Interviewer: What surface of the target does this antibody cover?

Designer: The target is an LtfC/p132/Gp6 beta-sandwich domain-containing protein, and the Fv covers several strands and their adjoining loops, a mixture of hydrophobic and charged side chains. All structures and changes in binding discussed here are computed, not measured.

Interviewer: Here are the sequences, numbered sequentially along each chain rather than by an antibody scheme.

Target: MIEPGRYDITIYQGGTFKLDLQYKDSSSNPVNMTGYVVTAKLFSRKGDTLLATFTNTFTAQSDGKFQLSLTPAQTSAITEQGQYDVLIQEPGGDRFFLLQGNAFLDIGLSSQ

Starting design: VH: EVQLQESGPGLAKPSQTLSLTCSVTGSSITSLEWNWIRKFPGNKLEYMGYINDEGNIFYNPSLKSQISITRDTSKNHYYLQLNSVTTEDTATYYCARLLYFSYVMDVWGTGTTVTVSS VL: DIVLTQSPASLPVSLGQRATISCRASKSVTKMFSTFLHWYQQKPGQPPKPLIYLASKLESGVPARFSGSGSGTDFTLNIHPVEEEDAATYYCQHDYRPPYTFGGGTKLEIK

What happens with VH S31D in CDR-H1, together with Y100L and F101M in CDR-H3?

Designer: That variant comes out behind the starting design in the prediction. Originally, VH Ser31 hydrogen-bonds to the backbone of target Leu50, VH Tyr100 rests against target Lys41 and Phe43, and VH Phe101 meets target Gly47 and Gln83. The variant has no reliable modelled placement, so its contacts cannot tell us which mutation is responsible.

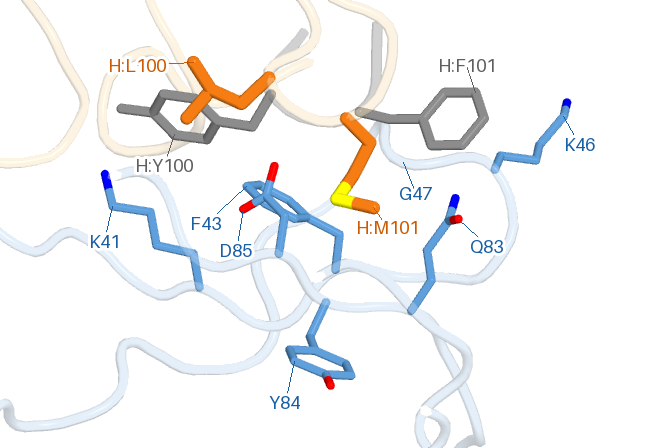
VH F101M and Y100L near target Lys41, Phe43, Gly47 and Gln83, with old side chains gray, new ones orange and target residues blue. Dashes in these pictures mark polar contacts in a single prediction; the text counts only contacts that most of the models share.

Interviewer: Suppose VH S31D and F101M come with VL D95S, in CDR-L3, instead.

Designer: This combination is predicted to come out ahead and becomes the working design. VH Asp31 lies against target Thr49 and Leu50. Flexible VH Met101 reaches target Phe43 and Gln83, while its backbone hydrogen-bonds to target Gln100. VL Ser95 gives up the aspartate's salt bridge to target Arg95 but keeps the backbone hydrogen bond. No mutation can take sole credit, though the comparison casts suspicion on VH Y100L in the previous variant.

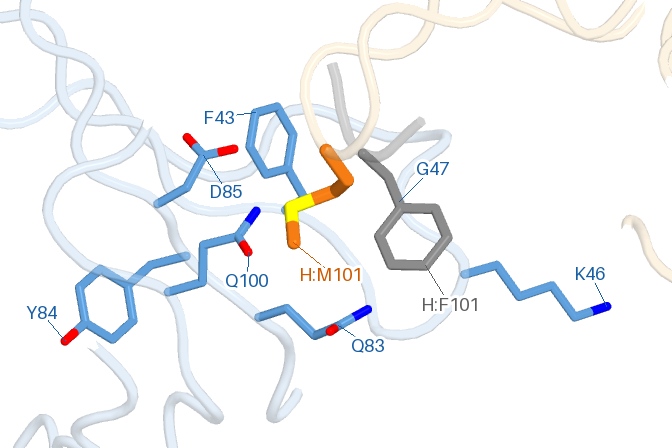
VH F101M beside target Phe43, Gly47, Gln83 and Gln100.

Interviewer: From there, what about VH L99W in CDR-H3 with VL S95Y?

Designer: The prediction puts it far behind. VH Leu99 touches only target Asp48, whereas tryptophan spreads over Phe43 and the loop from Gly47 to Leu50, hydrogen-bonding to the Gly47 backbone. But VH Glu54 loses its salt bridge to target Lys41, and VH Asp53 leaves target Leu50. VL Tyr95 also trades a backbone hydrogen bond for packing against target Arg95. The extra bulk may displace useful neighbours.

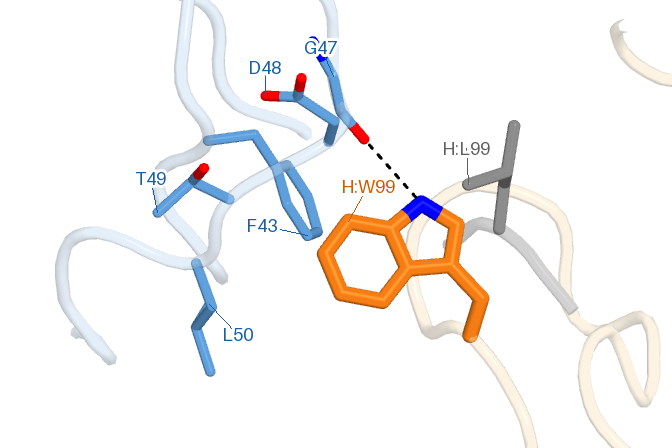
VH L99W with target Phe43 and the loop from Gly47 to Leu50.

Interviewer: How does VL K31S, in CDR-L1, do alone?

Designer: It also falls far behind in the prediction. VL Lys31 forms a salt bridge with target Glu90 and leans on target Phe96. Serine has neither the charge nor the reach for that, and the complex no longer settles into a trustworthy arrangement. I infer that this lysine helps anchor VL.

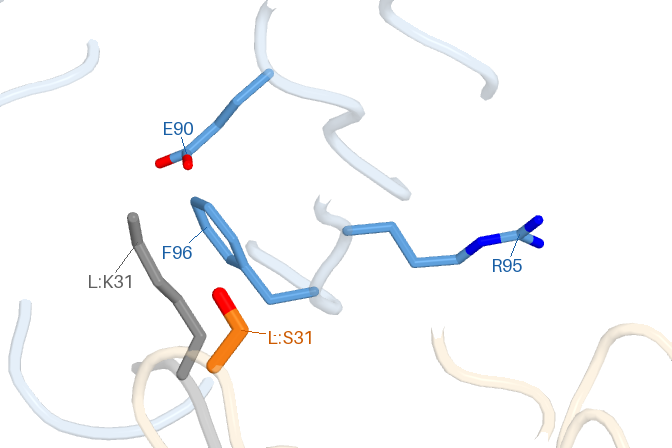
VL K31S near target Glu90, Arg95 and Phe96.

Interviewer: And VL Y96I, in CDR-L3?

Designer: Isoleucine comes out ahead in the prediction, so it joins the working design. Like the tyrosine, it sits against target Asp94 and hydrogen-bonds through its backbone to target Arg95. The gains are nearby: VL Lys31 now also packs against target Glu90 and Asp94, and VL Phe33 reaches target Ile2. A smaller side chain may let CDR-L1 settle closer.

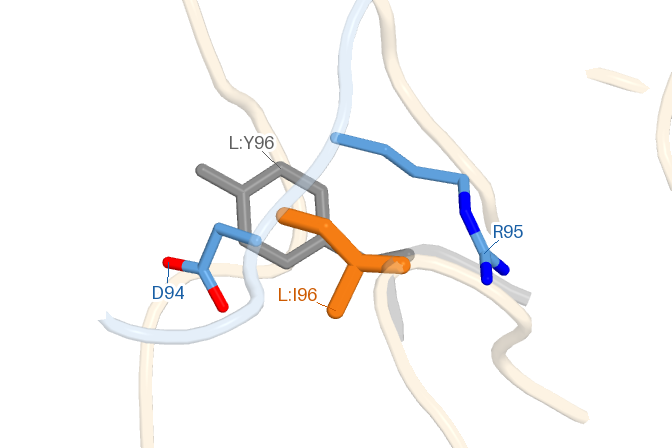
VL Y96I beside target Asp94 and Arg95.

Interviewer: What does VH Y103S do in CDR-H3?

Designer: It leaves the variant far behind the working design in predicted binding. The tyrosine ring covers target Leu87, Arg95 and Phe97. Serine offers a hydrogen bond to Arg95 but gives up that packing. Despite some new contacts elsewhere, a small polar group seems a poor exchange for covering this largely hydrophobic patch.

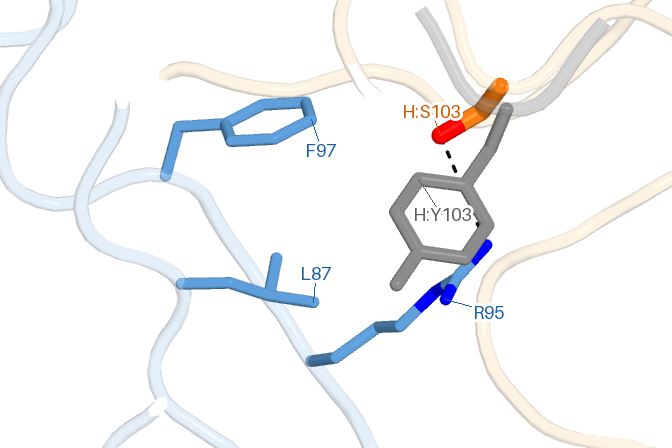
VH Y103S facing target Leu87, Arg95 and Phe97.

Interviewer: Take VL K27H and F33M in CDR-L1, along with VL I96W.

Designer: Together they come out well behind, a large predicted loss. VL Lys27 has a salt bridge to target Asp94, which histidine only grazes. VL Met33 retains the phenylalanine's contact with target Ile2 but not Glu3. VL Trp96 adds a hydrogen bond to target Asp94, yet VL Lys31 stops touching that residue. Lost charge pairing and renewed bulk at VL 96 are both plausible causes.

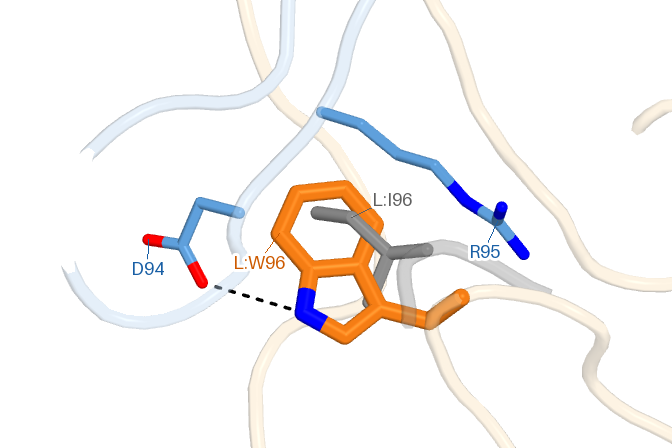
VL I96W next to target Asp94 and Arg95.

Interviewer: How about VH Y103W with VL P98D, in CDR-L3?

Designer: The pair moves ahead in the prediction, and both mutations are carried forward. VH Trp103 covers the same target Leu87, Arg95 and Phe97 with a broader ring system. VL Pro98 hardly reaches target Arg95, whereas aspartate forms a salt bridge with it. That arginine now has an aromatic neighbour and an opposite charge. Either could explain the gain, and this variant does not separate them.

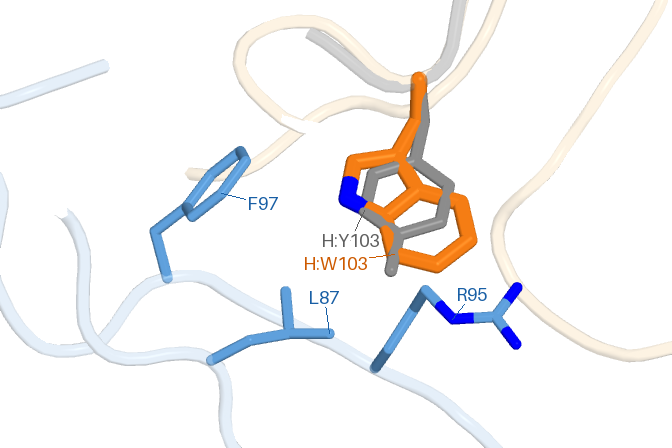
VH Y103W against target Leu87, Arg95 and Phe97.

Interviewer: What if VH W103M is paired with VH S27Y, in CDR-H1?

Designer: That comes out behind in the prediction. VH Met103 still meets target Leu87 and Arg95 but misses Phe97. VH 27 stays peripheral, brushing target Asp48 as serine and Leu50 as tyrosine. VH Asp31 and Asp53 also lose interactions with target Leu50. The result fits a preference for an aromatic at VH 103, though S27Y may contribute.

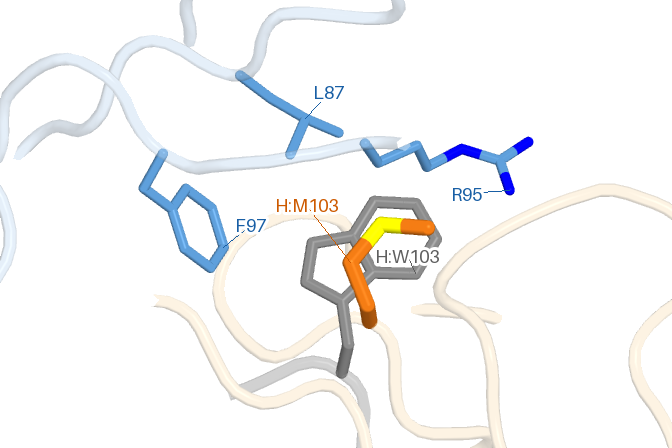
VH W103M near target Leu87, Arg95 and Phe97.

Interviewer: And VH Y100I by itself?

Designer: The working design stays ahead of it in the prediction. Isoleucine touches target Lys41 and Phe43 just as tyrosine does, so the contacts alone do not explain the loss. Perhaps a flat ring with a hydroxyl fits there better than a branched hydrocarbon.

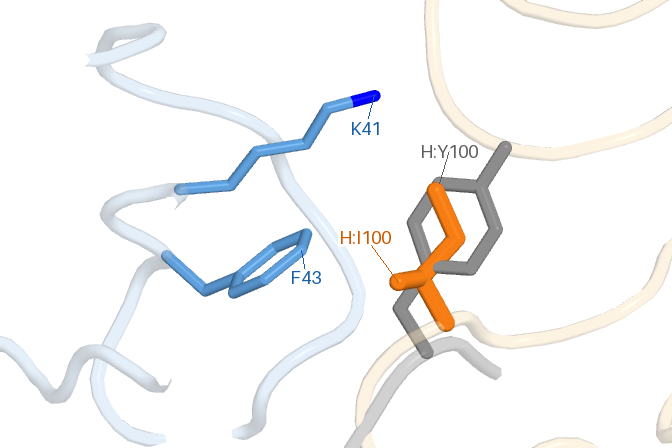
VH Y100I beside target Lys41 and Phe43.

Interviewer: Where does VL F36V, in CDR-L1, land?

Designer: Behind, as predicted binding goes. VL Phe36 spans target Arg95, Phe96 and Phe97, while valine scarcely reaches Arg95. A new salt bridge between VL Lys57 and target Glu3 apparently cannot compensate for the missing ring over this strand.

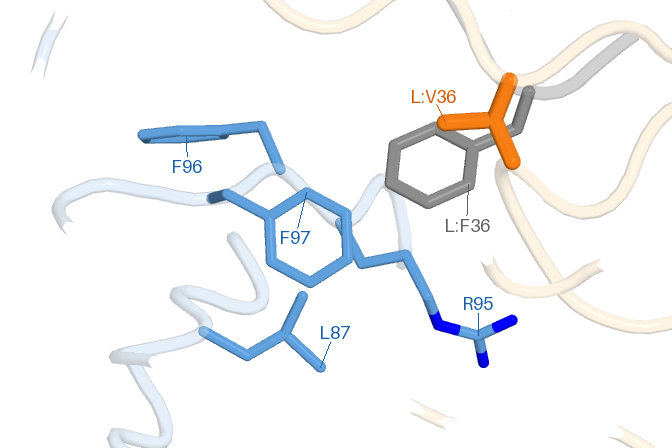
VL F36V facing target Arg95, Phe96 and Phe97.

Interviewer: Consider VH Y100F with VL S34T in CDR-L1 and VL R97L in CDR-L3.

Designer: The prediction places this variant behind. VH Phe100 keeps the contacts with target Lys41 and Phe43. VL Thr34 touches target Phe97 but loses serine's hydrogen bond to its backbone and the contact with Phe96. VL Leu97 merely rests on target Gly93, where arginine hydrogen-bonds to the Gly92 backbone and pairs with Asp94. Those polar losses are likely causes, but the missing tyrosine hydroxyl could matter too.

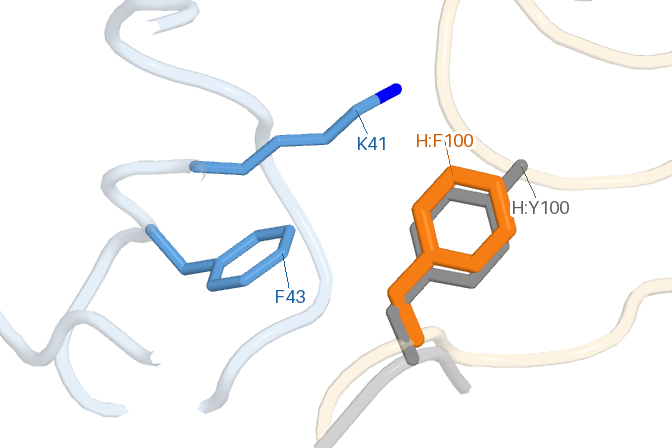
VH Y100F beside target Lys41 and Phe43.

Interviewer: What about VH D53H, in CDR-H2, with VL K31L?

Designer: It drops far behind in the prediction. The mutations remove charged partners on both sides of the interface: VH Asp53 for target Lys41, and VL Lys31 for target Glu90. No dependable binding geometry emerges. That echoes VL K31S, although the share due to VH D53H is unknown.

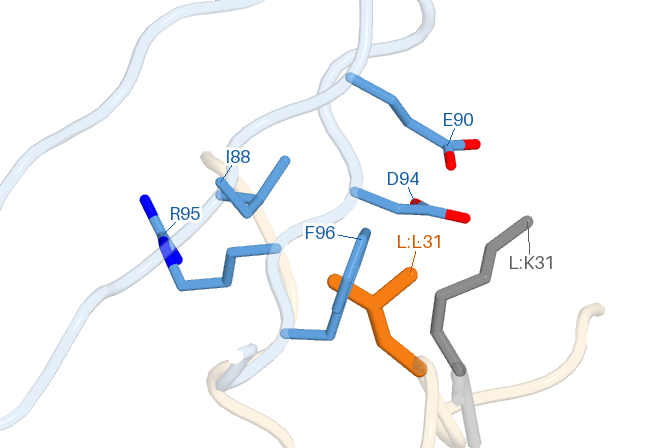
VL K31L, laid onto the working design's pose, near target Glu90, Asp94 and Phe96.

Interviewer: How does VH L32Y fare in CDR-H1?

Designer: Tyrosine there is predicted to come out far behind. VH Leu32 sits against target Phe43 and Asp48. Tyrosine instead hydrogen-bonds to the backbone of target Asp48, Thr49 and Leu50. Meanwhile, VH Asp31 and Asp53 lose interactions with target Leu50, and VH Glu54 loses its salt bridge to target Lys41. As with the VH L99W variant, a large residue at this loop seems to disrupt more than it adds.

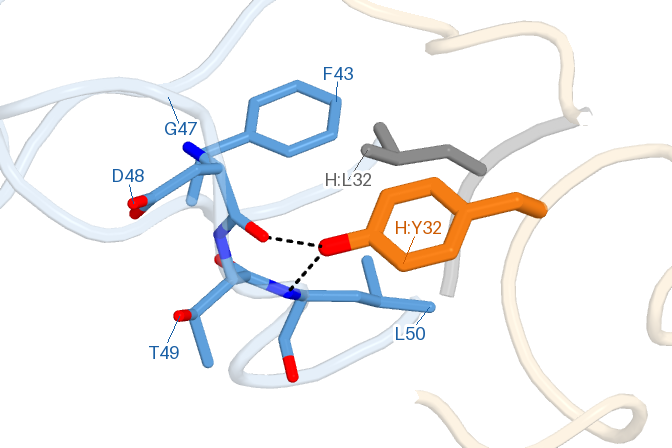
VH L32Y with target Phe43, Asp48, Thr49 and Leu50.

Interviewer: And VL K31R?

Designer: It comes out about level in the prediction, so lysine stays. Arginine preserves the salt bridge to target Glu90 and the packing on Phe96, though not the contact with Asp94. Set beside serine and leucine, this suggests that a long, positively charged side chain is what matters.

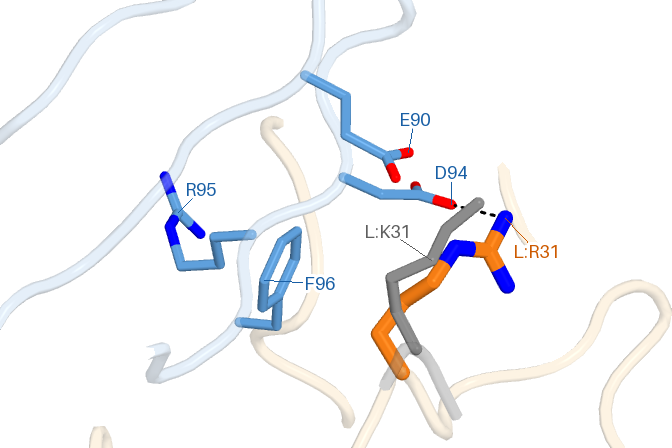
VL K31R near target Glu90, Asp94 and Phe96.

Interviewer: What comes of VL F33V with VL R97K?

Designer: The prediction is roughly a tie, and neither is kept. VL Val33 retains the phenylalanine's contact with target Pro4 and adds Glu3. VL Lys97 preserves arginine's hydrogen bond to the target Gly92 backbone and its salt bridge to Asp94, which probably explains why it is tolerated.

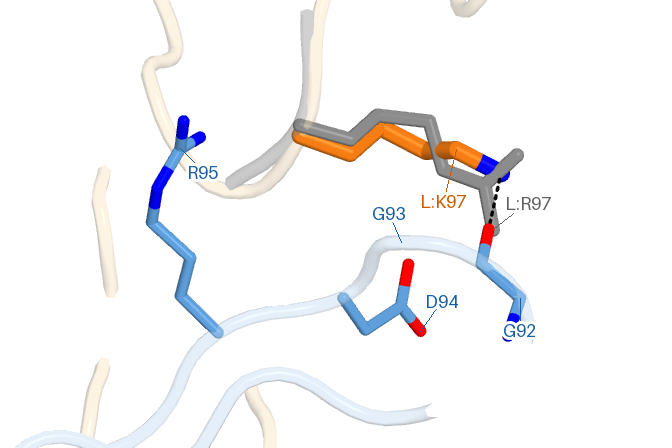
VL R97K beside target Gly92, Gly93 and Asp94.

Interviewer: Which design is best overall?

Designer: The one carrying VH S31D, F101M and Y103W with VL D95S, Y96I and P98D. It comes out far ahead of the start in the prediction, with a confidently modelled interface.

Final design: VH: EVQLQESGPGLAKPSQTLSLTCSVTGSSITDLEWNWIRKFPGNKLEYMGYINDEGNIFYNPSLKSQISITRDTSKNHYYLQLNSVTTEDTATYYCARLLYMSWVMDVWGTGTTVTVSS VL: DIVLTQSPASLPVSLGQRATISCRASKSVTKMFSTFLHWYQQKPGQPPKPLIYLASKLESGVPARFSGSGSGTDFTLNIHPVEEEDAATYYCQHSIRDPYTFGGGTKLEIK

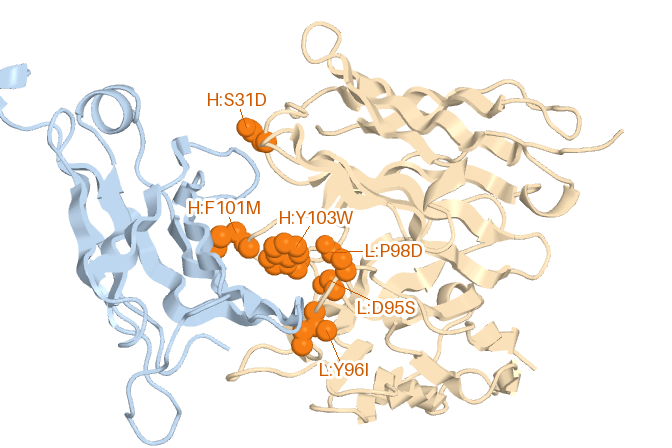
The whole final complex, with the target pale blue, the binder pale orange and side chains that differ from the start as orange spheres.

Interviewer: So what does this target want from a binder?

Designer: The predictions favor aromatic cover over target Leu87 and the strand from Arg95 to Phe97, supplied by VH Trp103 and VL Phe36, plus VH Tyr100 against target Lys41 and Phe43. Around these, they favor complementary charges, most clearly lysine or arginine at VL 31 for target Glu90. With less direct evidence, they support basic residues at VL 27 and 97 for target Asp94, VL Asp98 for target Arg95, and VH Asp53 and Glu54 for target Lys41. At VL 96, isoleucine is preferred to tyrosine, with the backbone hydrogen bond to target Arg95 intact.

They disfavor shrinking those aromatics, removing the charge at VL 31, or crowding the target's Gly47 to Leu50 loop from VH 32 and probably VH 99, where new hydrogen bonds come at the expense of established contacts.